Designing a nanobody against a STAS/SEC14 domain-containing protein

How can a binder cover a greasy surface while accommodating the charges around it? This site on a STAS/SEC14 domain-containing protein from a Flavobacteriales bacterium mixes aliphatic and aromatic side chains with loop aspartates and a helical arginine.

Target sequence: MAHDHIDTPVATVEYGDELVVVRFKAGVTLTVSGIVALLTARKRSVDRGPLPVLVLFPDDEMDFDLSMITTDHYKDHPVEGHSKALAWVTRNAHNDRFARLYFTYFPSPVPSAVFLEEAEARVWLRQVCG

Starting nanobody (VHH): QWQLVESGGGLVQAGGSLRLSCTASGFTLRDFPMGWYRQTAGNEREWVALILDEELTSYADSVKGRFTISRDNAKNTVYLQMNSLKPEDTAVYYCTAAKFIGIGNWEFYWGQGTPVTVSS

Co-folded model of the target and the binder:
Amino acid sequence: MAHDHIDTPVATVEYGDELVVVRFKAGVTLTVSGIVALLTARKRSVDRGPLPVLVLFPDDEMDFDLSMITTDHYKDHPVEGHSKALAWVTRNAHNDRFARLYFTYFPSPVPSAVFLEEAEARVWLRQVCG
Amino acid sequence: QWQLVESGGGLVQAGGSLRLSCTASGFTLRDFPMGWYRQTAGNEREWVALILDEELTSYADSVKGRFTISRDNAKNTVYLQMNSLKPEDTAVYYCTAAKFIGIGNWEFYWGQGTPVTVSS
């Protein structure tokens, strides 16, 4: 099966056979509309069944408005159909605190964990998803 | 009664500085995500800055490097330090607080606004 690559305003999505990689773009403010575009693009892959997802932040500190952390993105855009587990790679303390704070307000509906480094995230995804 | 009151606005020349204050009464602002928005006539409110705690802040691209949001919990006050002001920064500035009231539910409090005019 050919790999799909999807480009959205806030992130790129690369579909592999056993893993989805989401890369947030450097220099782009995270907004509700940007996340809606990303999750809408993710819905189109529901027919593949749920896969482990690696979510990569850039090295830069991400910016976001108040609505980004006060909106339940999963309520209108459920992830269970396309995401088996979510591993967030935050790269720095700023992004790490943002990700952890968001999940405090909106517990993830699928197994999810936050890591500073990609290698640890990949190990965790293999352990949780087999 | 829960209130946010902004102050510190006024007229300033381009290149100048202002410090806006937003004082909360009836609640402790430490527990709330806080932000500054601004609005010009005929436009929607535009996000400017966000503070979640003293180390987690975020800024709109148009103000990054020039504006600094901070919080003084002893005074129950949030500040917006605005440096290197430009005529494009002319707006009414609003302070807001977001109260988490349950999964997926937030309650927003807004101040009355403080006008800032930056002359050429």

Numbering runs sequentially along each chain rather than by an antibody scheme. All structures and effects on binding are computed, not measured. Each trial mutates the current lead, initially the starting nanobody.

1. In the binder's CDR2, the Tyr59 backbone hydrogen-bonds to target Asp63. If we mutate tyrosine 59 to arginine, does binding suffer? Prediction: yes, binding is expected to suffer, and the lead stays. No reliable pose emerges, and a backbone bond, which either residue could make, does not explain the loss.

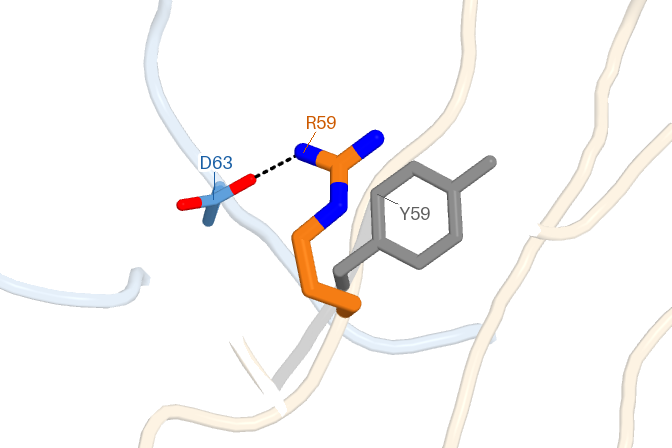
Tyrosine 59 to arginine beside target Asp63, with the old side chain gray, the new one orange and the target blue. Only one of the repeated predictions is pictured each time, with dashes for its possible hydrogen bonds; the text goes by what most predictions agree on, which may be fewer bonds.

2. Binder Asp53 forms a salt bridge with target Arg97, alongside binder Tyr59's bond to target Asp63. Do aspartate 53 to glycine and tyrosine 59 to phenylalanine make a better binder? Prediction: no, a comparable one, so the lead stays. The pose is uncertain, but the result suggests that this salt bridge is dispensable.

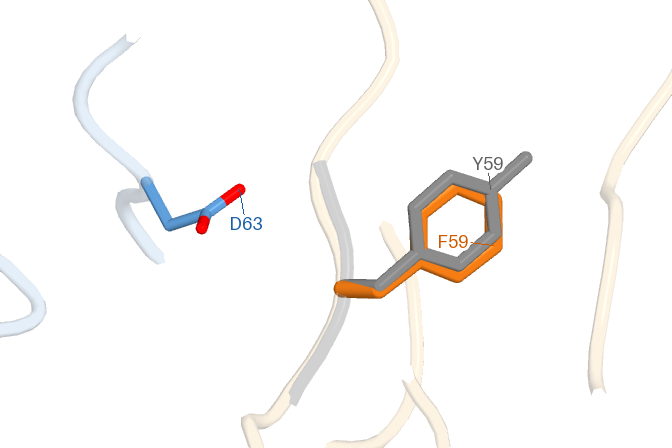
Tyrosine 59 to phenylalanine beside target Asp63.

3. Binder Asp53 pairs with target Arg97, and binder Ser58 hydrogen-bonds to target Asp63 and the Phe64 backbone. In CDR3, Trp106 lies against target Thr70, Tyr105 and Phe106 and bonds to the Thr70 backbone. Are aspartate 53 to glutamate, serine 58 to proline and tryptophan 106 to methionine an upgrade? Prediction: no, a downgrade, and they are dropped. The new contacts are unclear. Losing hydrogen bonds may contribute, but no single mutation can be blamed.

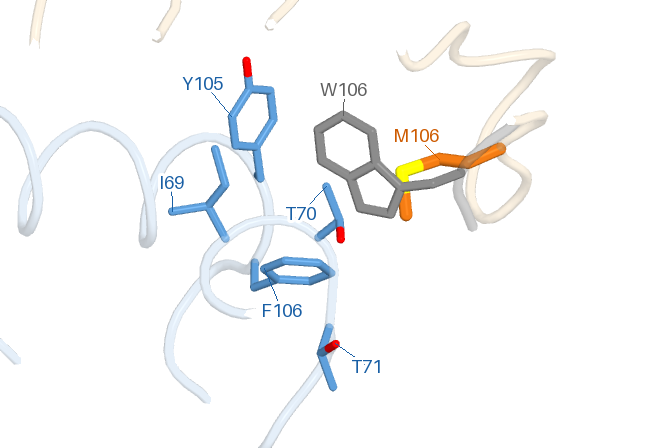
Tryptophan 106 to methionine, overlaid on the earlier pose, near target Thr70, Tyr105 and Phe106.

4. In CDR1, Pro33 touches target Ile69, while binder Glu55 pairs with target Arg97. If we mutate proline 33 to valine and glutamate 55 to serine, does binding suffer? Prediction: no, it holds steady, and the lead is unchanged. The variant cannot be placed reliably, but this second bridge to Arg97 also seems dispensable.

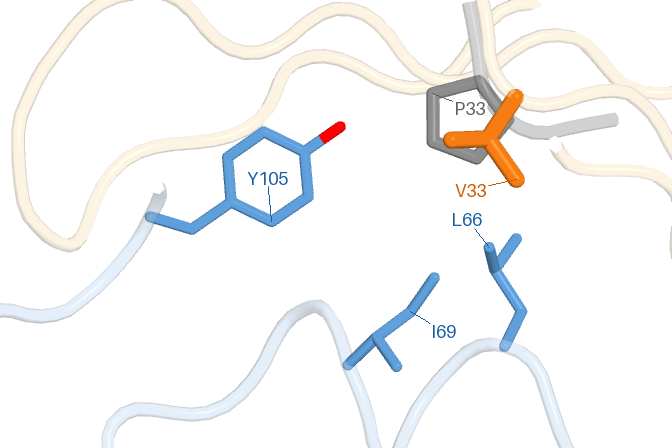
Proline 33 to valine near target Leu66, Ile69 and Tyr105.

5. Binder Leu52 contacts target Phe64, Ile69 and Leu101, and binder Phe108 contacts target Leu66 and Thr70. Do leucine 52 to histidine and phenylalanine 108 to isoleucine make a better binder? Prediction: no, a comparable one, and neither is kept. The geometry is unresolved, though neither original side chain appears essential.

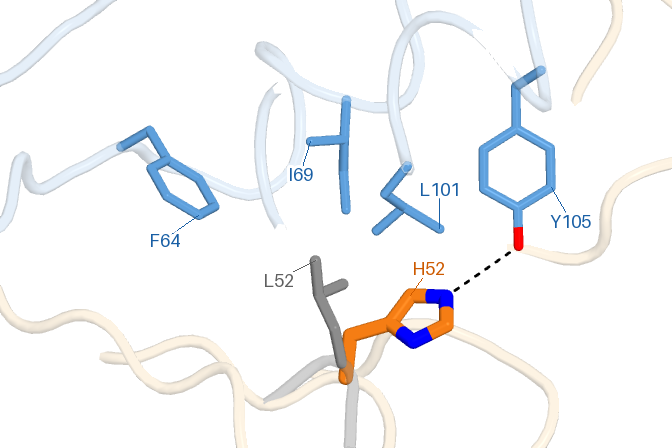
Leucine 52 to histidine among target Phe64, Ile69, Leu101 and Tyr105.

6. Binder Pro33 rests against target Ile69. Is proline 33 to phenylalanine an upgrade over the current lead? Prediction: no, a sideways move, so proline stays. The ring reaches target Leu66, Ile69, Thr70, Leu101 and Tyr105, and binder Leu56 gains target Phe98. Extra contact does not necessarily improve a design.

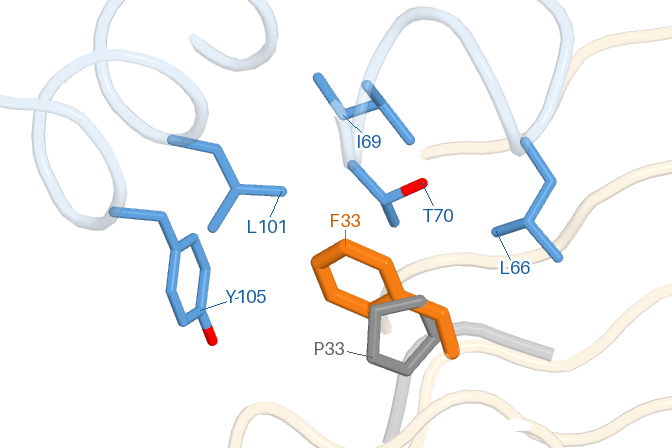
Proline 33 to phenylalanine among target Leu66, Ile69, Thr70, Leu101 and Tyr105.

7. Binder Ser58 hydrogen-bonds to target Asp63 and the Phe64 backbone. If we mutate serine 58 to arginine, does binding suffer? Prediction: yes, modelled binding weakens, and serine stays. There is no dependable pose. Arginine may be too bulky here, despite the opposite charge nearby.

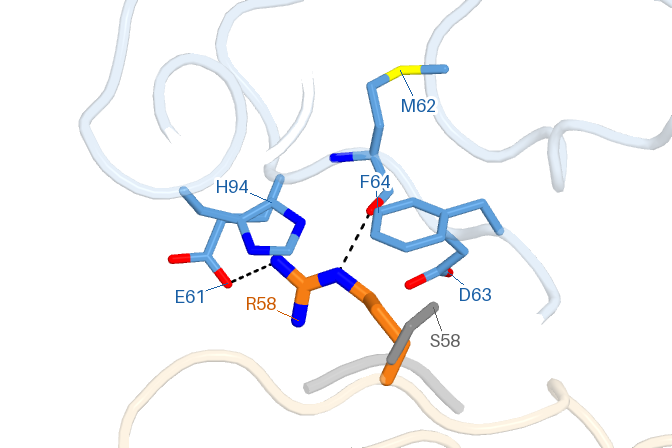
Serine 58 to arginine near target Asp63, Phe64 and His94.

8. Binder Thr57 grazes target His94, binder Gly104 grazes target Asp72 and Phe106, and binder Phe108 lies against target Leu66 and Thr70. Do threonine 57 to histidine, glycine 104 to lysine and phenylalanine 108 to leucine make a better binder? Prediction: yes, and this becomes the current lead. Lys104 forms a salt bridge with target Asp72 and leans on target Phe106, while His57 and Leu108 make only glancing contact. Binder Trp106's hydrogen bond shifts from the target backbone at Thr70 to Ile69. The new charge pair plausibly helps, though its effect is not isolated.

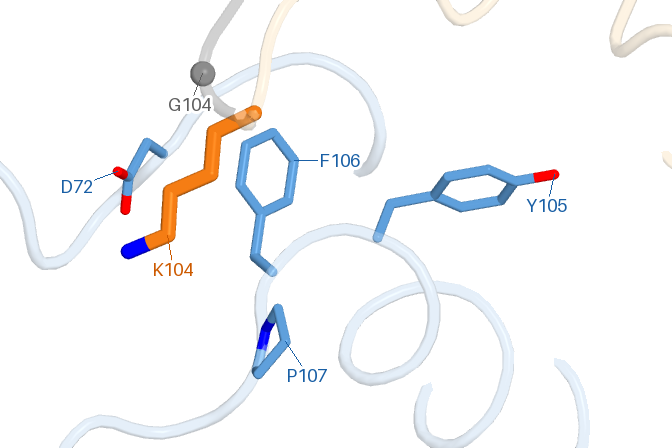
Glycine 104 to lysine near target Asp72 and Phe106.

9. Binder Trp106 now bonds to the target Ile69 backbone and contacts target Thr70, Tyr105 and Phe106. Is tryptophan 106 to phenylalanine an upgrade? Prediction: yes, a large one, and it is carried forward. The smaller ring keeps only the Thr70 contact. Binder framework residue Tyr37 gains packing and a hydrogen bond with target Asp65, binder Pro33 reaches target Leu66, and binder Leu52 leaves target Ile69. Reduced bulk may let the nanobody settle more favorably.

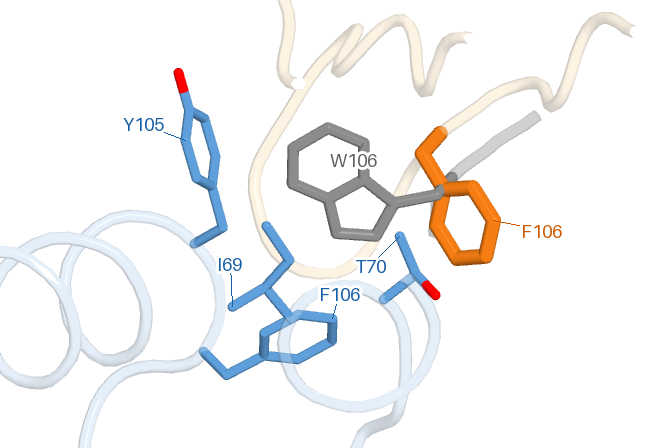
Tryptophan 106 to phenylalanine near target Ile69, Thr70, Tyr105 and Phe106.

10. Binder Ser58 and the Tyr59 backbone both bond to target Asp63, and Ser58 also bonds to the target Phe64 backbone. If we mutate serine 58 to threonine and tyrosine 59 to arginine, does binding suffer? Prediction: no, it improves, and both join the lead. Thr58 keeps only the Phe64 hydrogen bond but nestles against both target residues. Arg59 retains its backbone bond, and binder Tyr37 gains target Leu66. Since Arg59 alone is unfavorable in trial 1, threonine's added methyl group or the altered background may account for the difference.

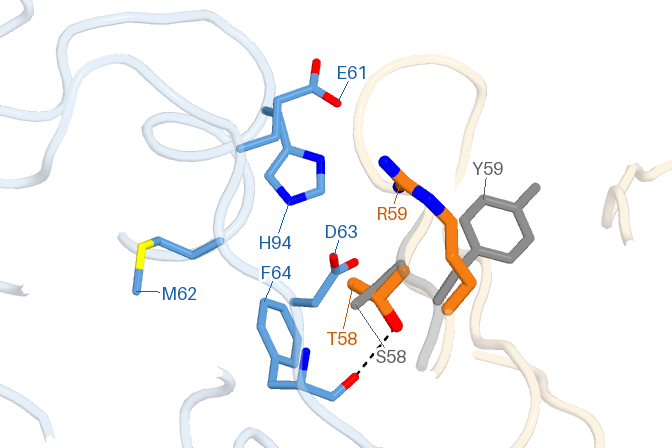
Serine 58 to threonine and tyrosine 59 to arginine near target Asp63 and Phe64.

11. Binder Ile103 touches target Pro107, and binder Lys104 engages target Asp72 and Phe106. Do isoleucine 103 to proline and lysine 104 to glycine make a better binder? Prediction: no, a far worse one, so the lead stays. Pro103 still meets Pro107, but Gly104 keeps only a backbone bond to target Tyr105. Among other shifts, binder Arg59 loses its backbone bond to target Asp63. Removing lysine's salt bridge and packing is a likely cause, although proline may also distort the loop.

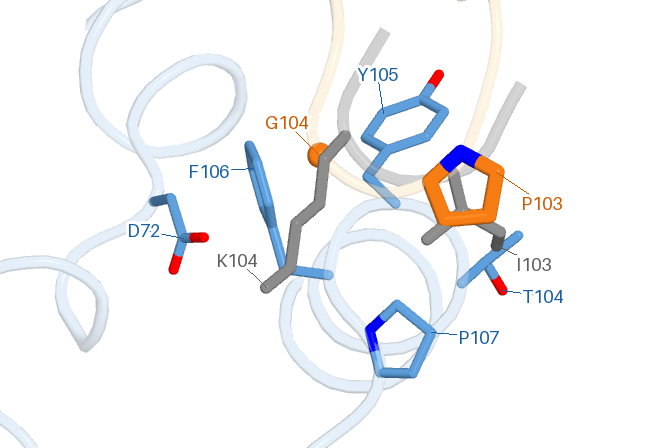
Isoleucine 103 to proline and lysine 104 to glycine near target Asp72, Phe106 and Pro107.

12. Binder His57 brushes target Asp63 and His94, binder Lys104 holds target Asp72 and Phe106, and binder Leu108 skims target Leu66. Are histidine 57 to serine, lysine 104 to glycine and leucine 108 to phenylalanine an upgrade? Prediction: no, a large downgrade, and none is kept. Phe108 regains target Leu66 and Thr70, but lysine's side-chain contacts vanish and packing shifts elsewhere. Two large losses sharing Gly104 point toward the lysine's importance without isolating it.

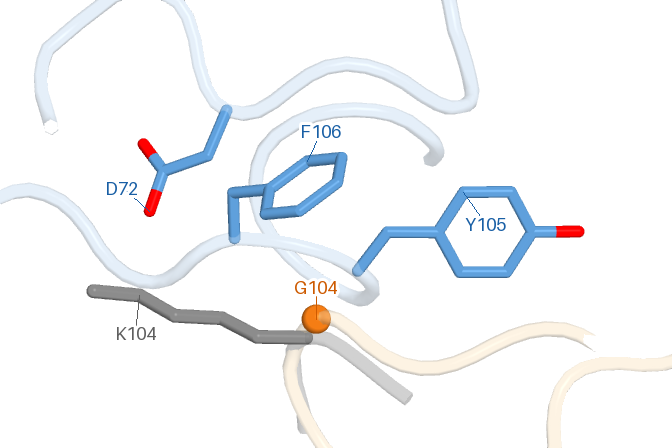
Lysine 104 to glycine near target Asp72, Tyr105 and Phe106.

13. Binder Thr58 sits against target Asp63 and Phe64, and binder Ile103 against target Pro107. If we mutate threonine 58 to serine and isoleucine 103 to valine, does binding suffer? Prediction: yes, and the lead stays. Val103 keeps its contact, while Ser58 retains the bond to the Phe64 backbone but loses the packing there. Binder Trp47, Leu52 and Arg59 lose contacts with target Thr29, Leu101 and Asp63, respectively. This fits a role for threonine's methyl group, though valine may contribute.

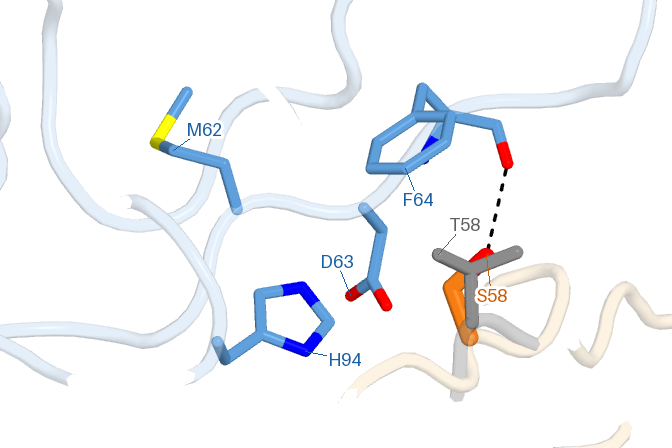
Threonine 58 to serine near target Asp63 and Phe64.

14. Binder Leu52 now contacts target Arg97 and Leu101, while binder His57 lightly touches target Asp63 and His94. Do leucine 52 to valine and histidine 57 to serine make a better binder? Prediction: yes, and both are carried forward. Val52 keeps only Leu101, and Ser57 remains peripheral. The contacts offer no clear explanation for the gain.

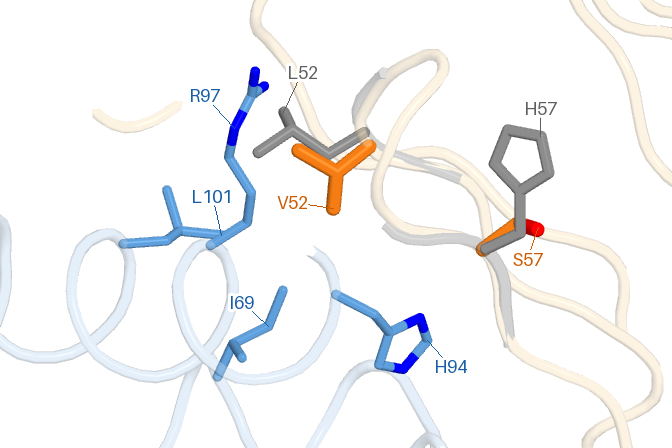
Leucine 52 to valine and histidine 57 to serine near target His94, Arg97 and Leu101.

15. Binder Leu56 nests among target Phe64, His94, Arg97 and Phe98, while binder Ile103 and Lys104 together cover target Pro107, Asp72 and Phe106. Are leucine 56 to isoleucine, isoleucine 103 to methionine and lysine 104 to methionine an upgrade? Prediction: no, a large downgrade, and the lead stays. No trustworthy pose results. Methionine cannot replace lysine's charge, and isoleucine's branching may fit poorly, but the effects cannot be separated.

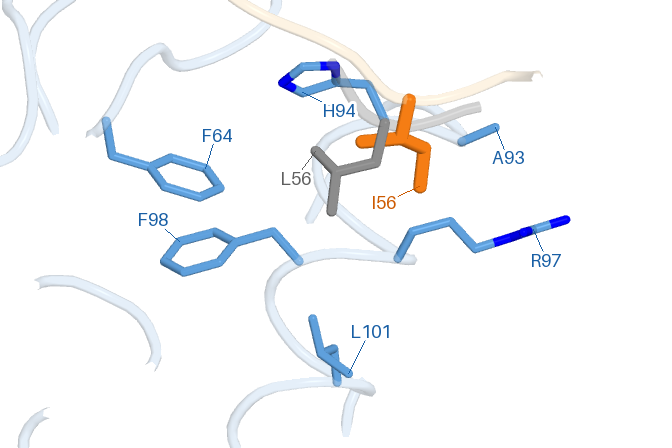
Leucine 56 to isoleucine, overlaid on the earlier pose, among target Phe64, His94, Arg97 and Phe98.

The best design comes from trial 14 and is predicted to bind far better than the start. Its new residues are Val52, Ser57, Thr58, Arg59, Lys104, Phe106 and Leu108.

Final sequence: QWQLVESGGGLVQAGGSLRLSCTASGFTLRDFPMGWYRQTAGNEREWVALIVDEELSTRADSVKGRFTISRDNAKNTVYLQMNSLKPEDTAVYYCTAAKFIGIKNFELYWGQGTPVTVSS

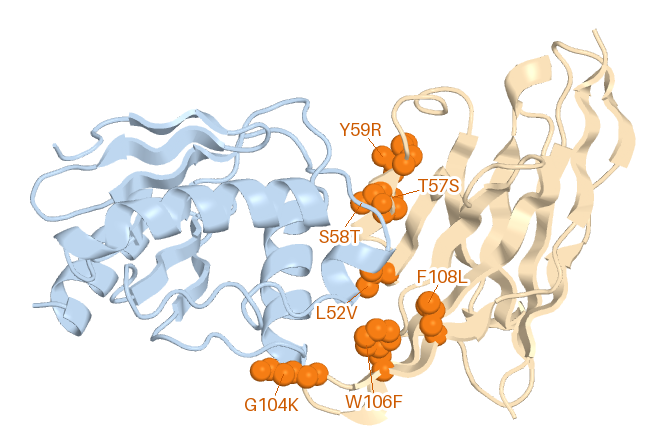
The final complex, with the target pale blue, the binder pale orange and the mutated side chains as orange spheres.

What does this target want? The predictions favor a design with hydrophobic cover from binder Trp47, Leu50, Val52 and Leu56 across target Phe64, Leu66, Phe98 and Leu101, edged by polar contacts. Binder Tyr37 bonds to target Asp65, a compact threonine at binder position 58 meets the target Phe64 backbone, and in the final model binder Arg59 pairs with target Asp63. In CDR3, they favor isoleucine at 103 against target Pro107, a long, positive side chain at 104 for target Asp72, and phenylalanine over tryptophan at 106, the only gain traced to a single mutation.

On the binder, the predictions discourage arginine at 58, arginine at 59 alone in the starting background, and combinations that put proline at 58 or remove Lys104. Added bulk at position 33 brings no predicted benefit.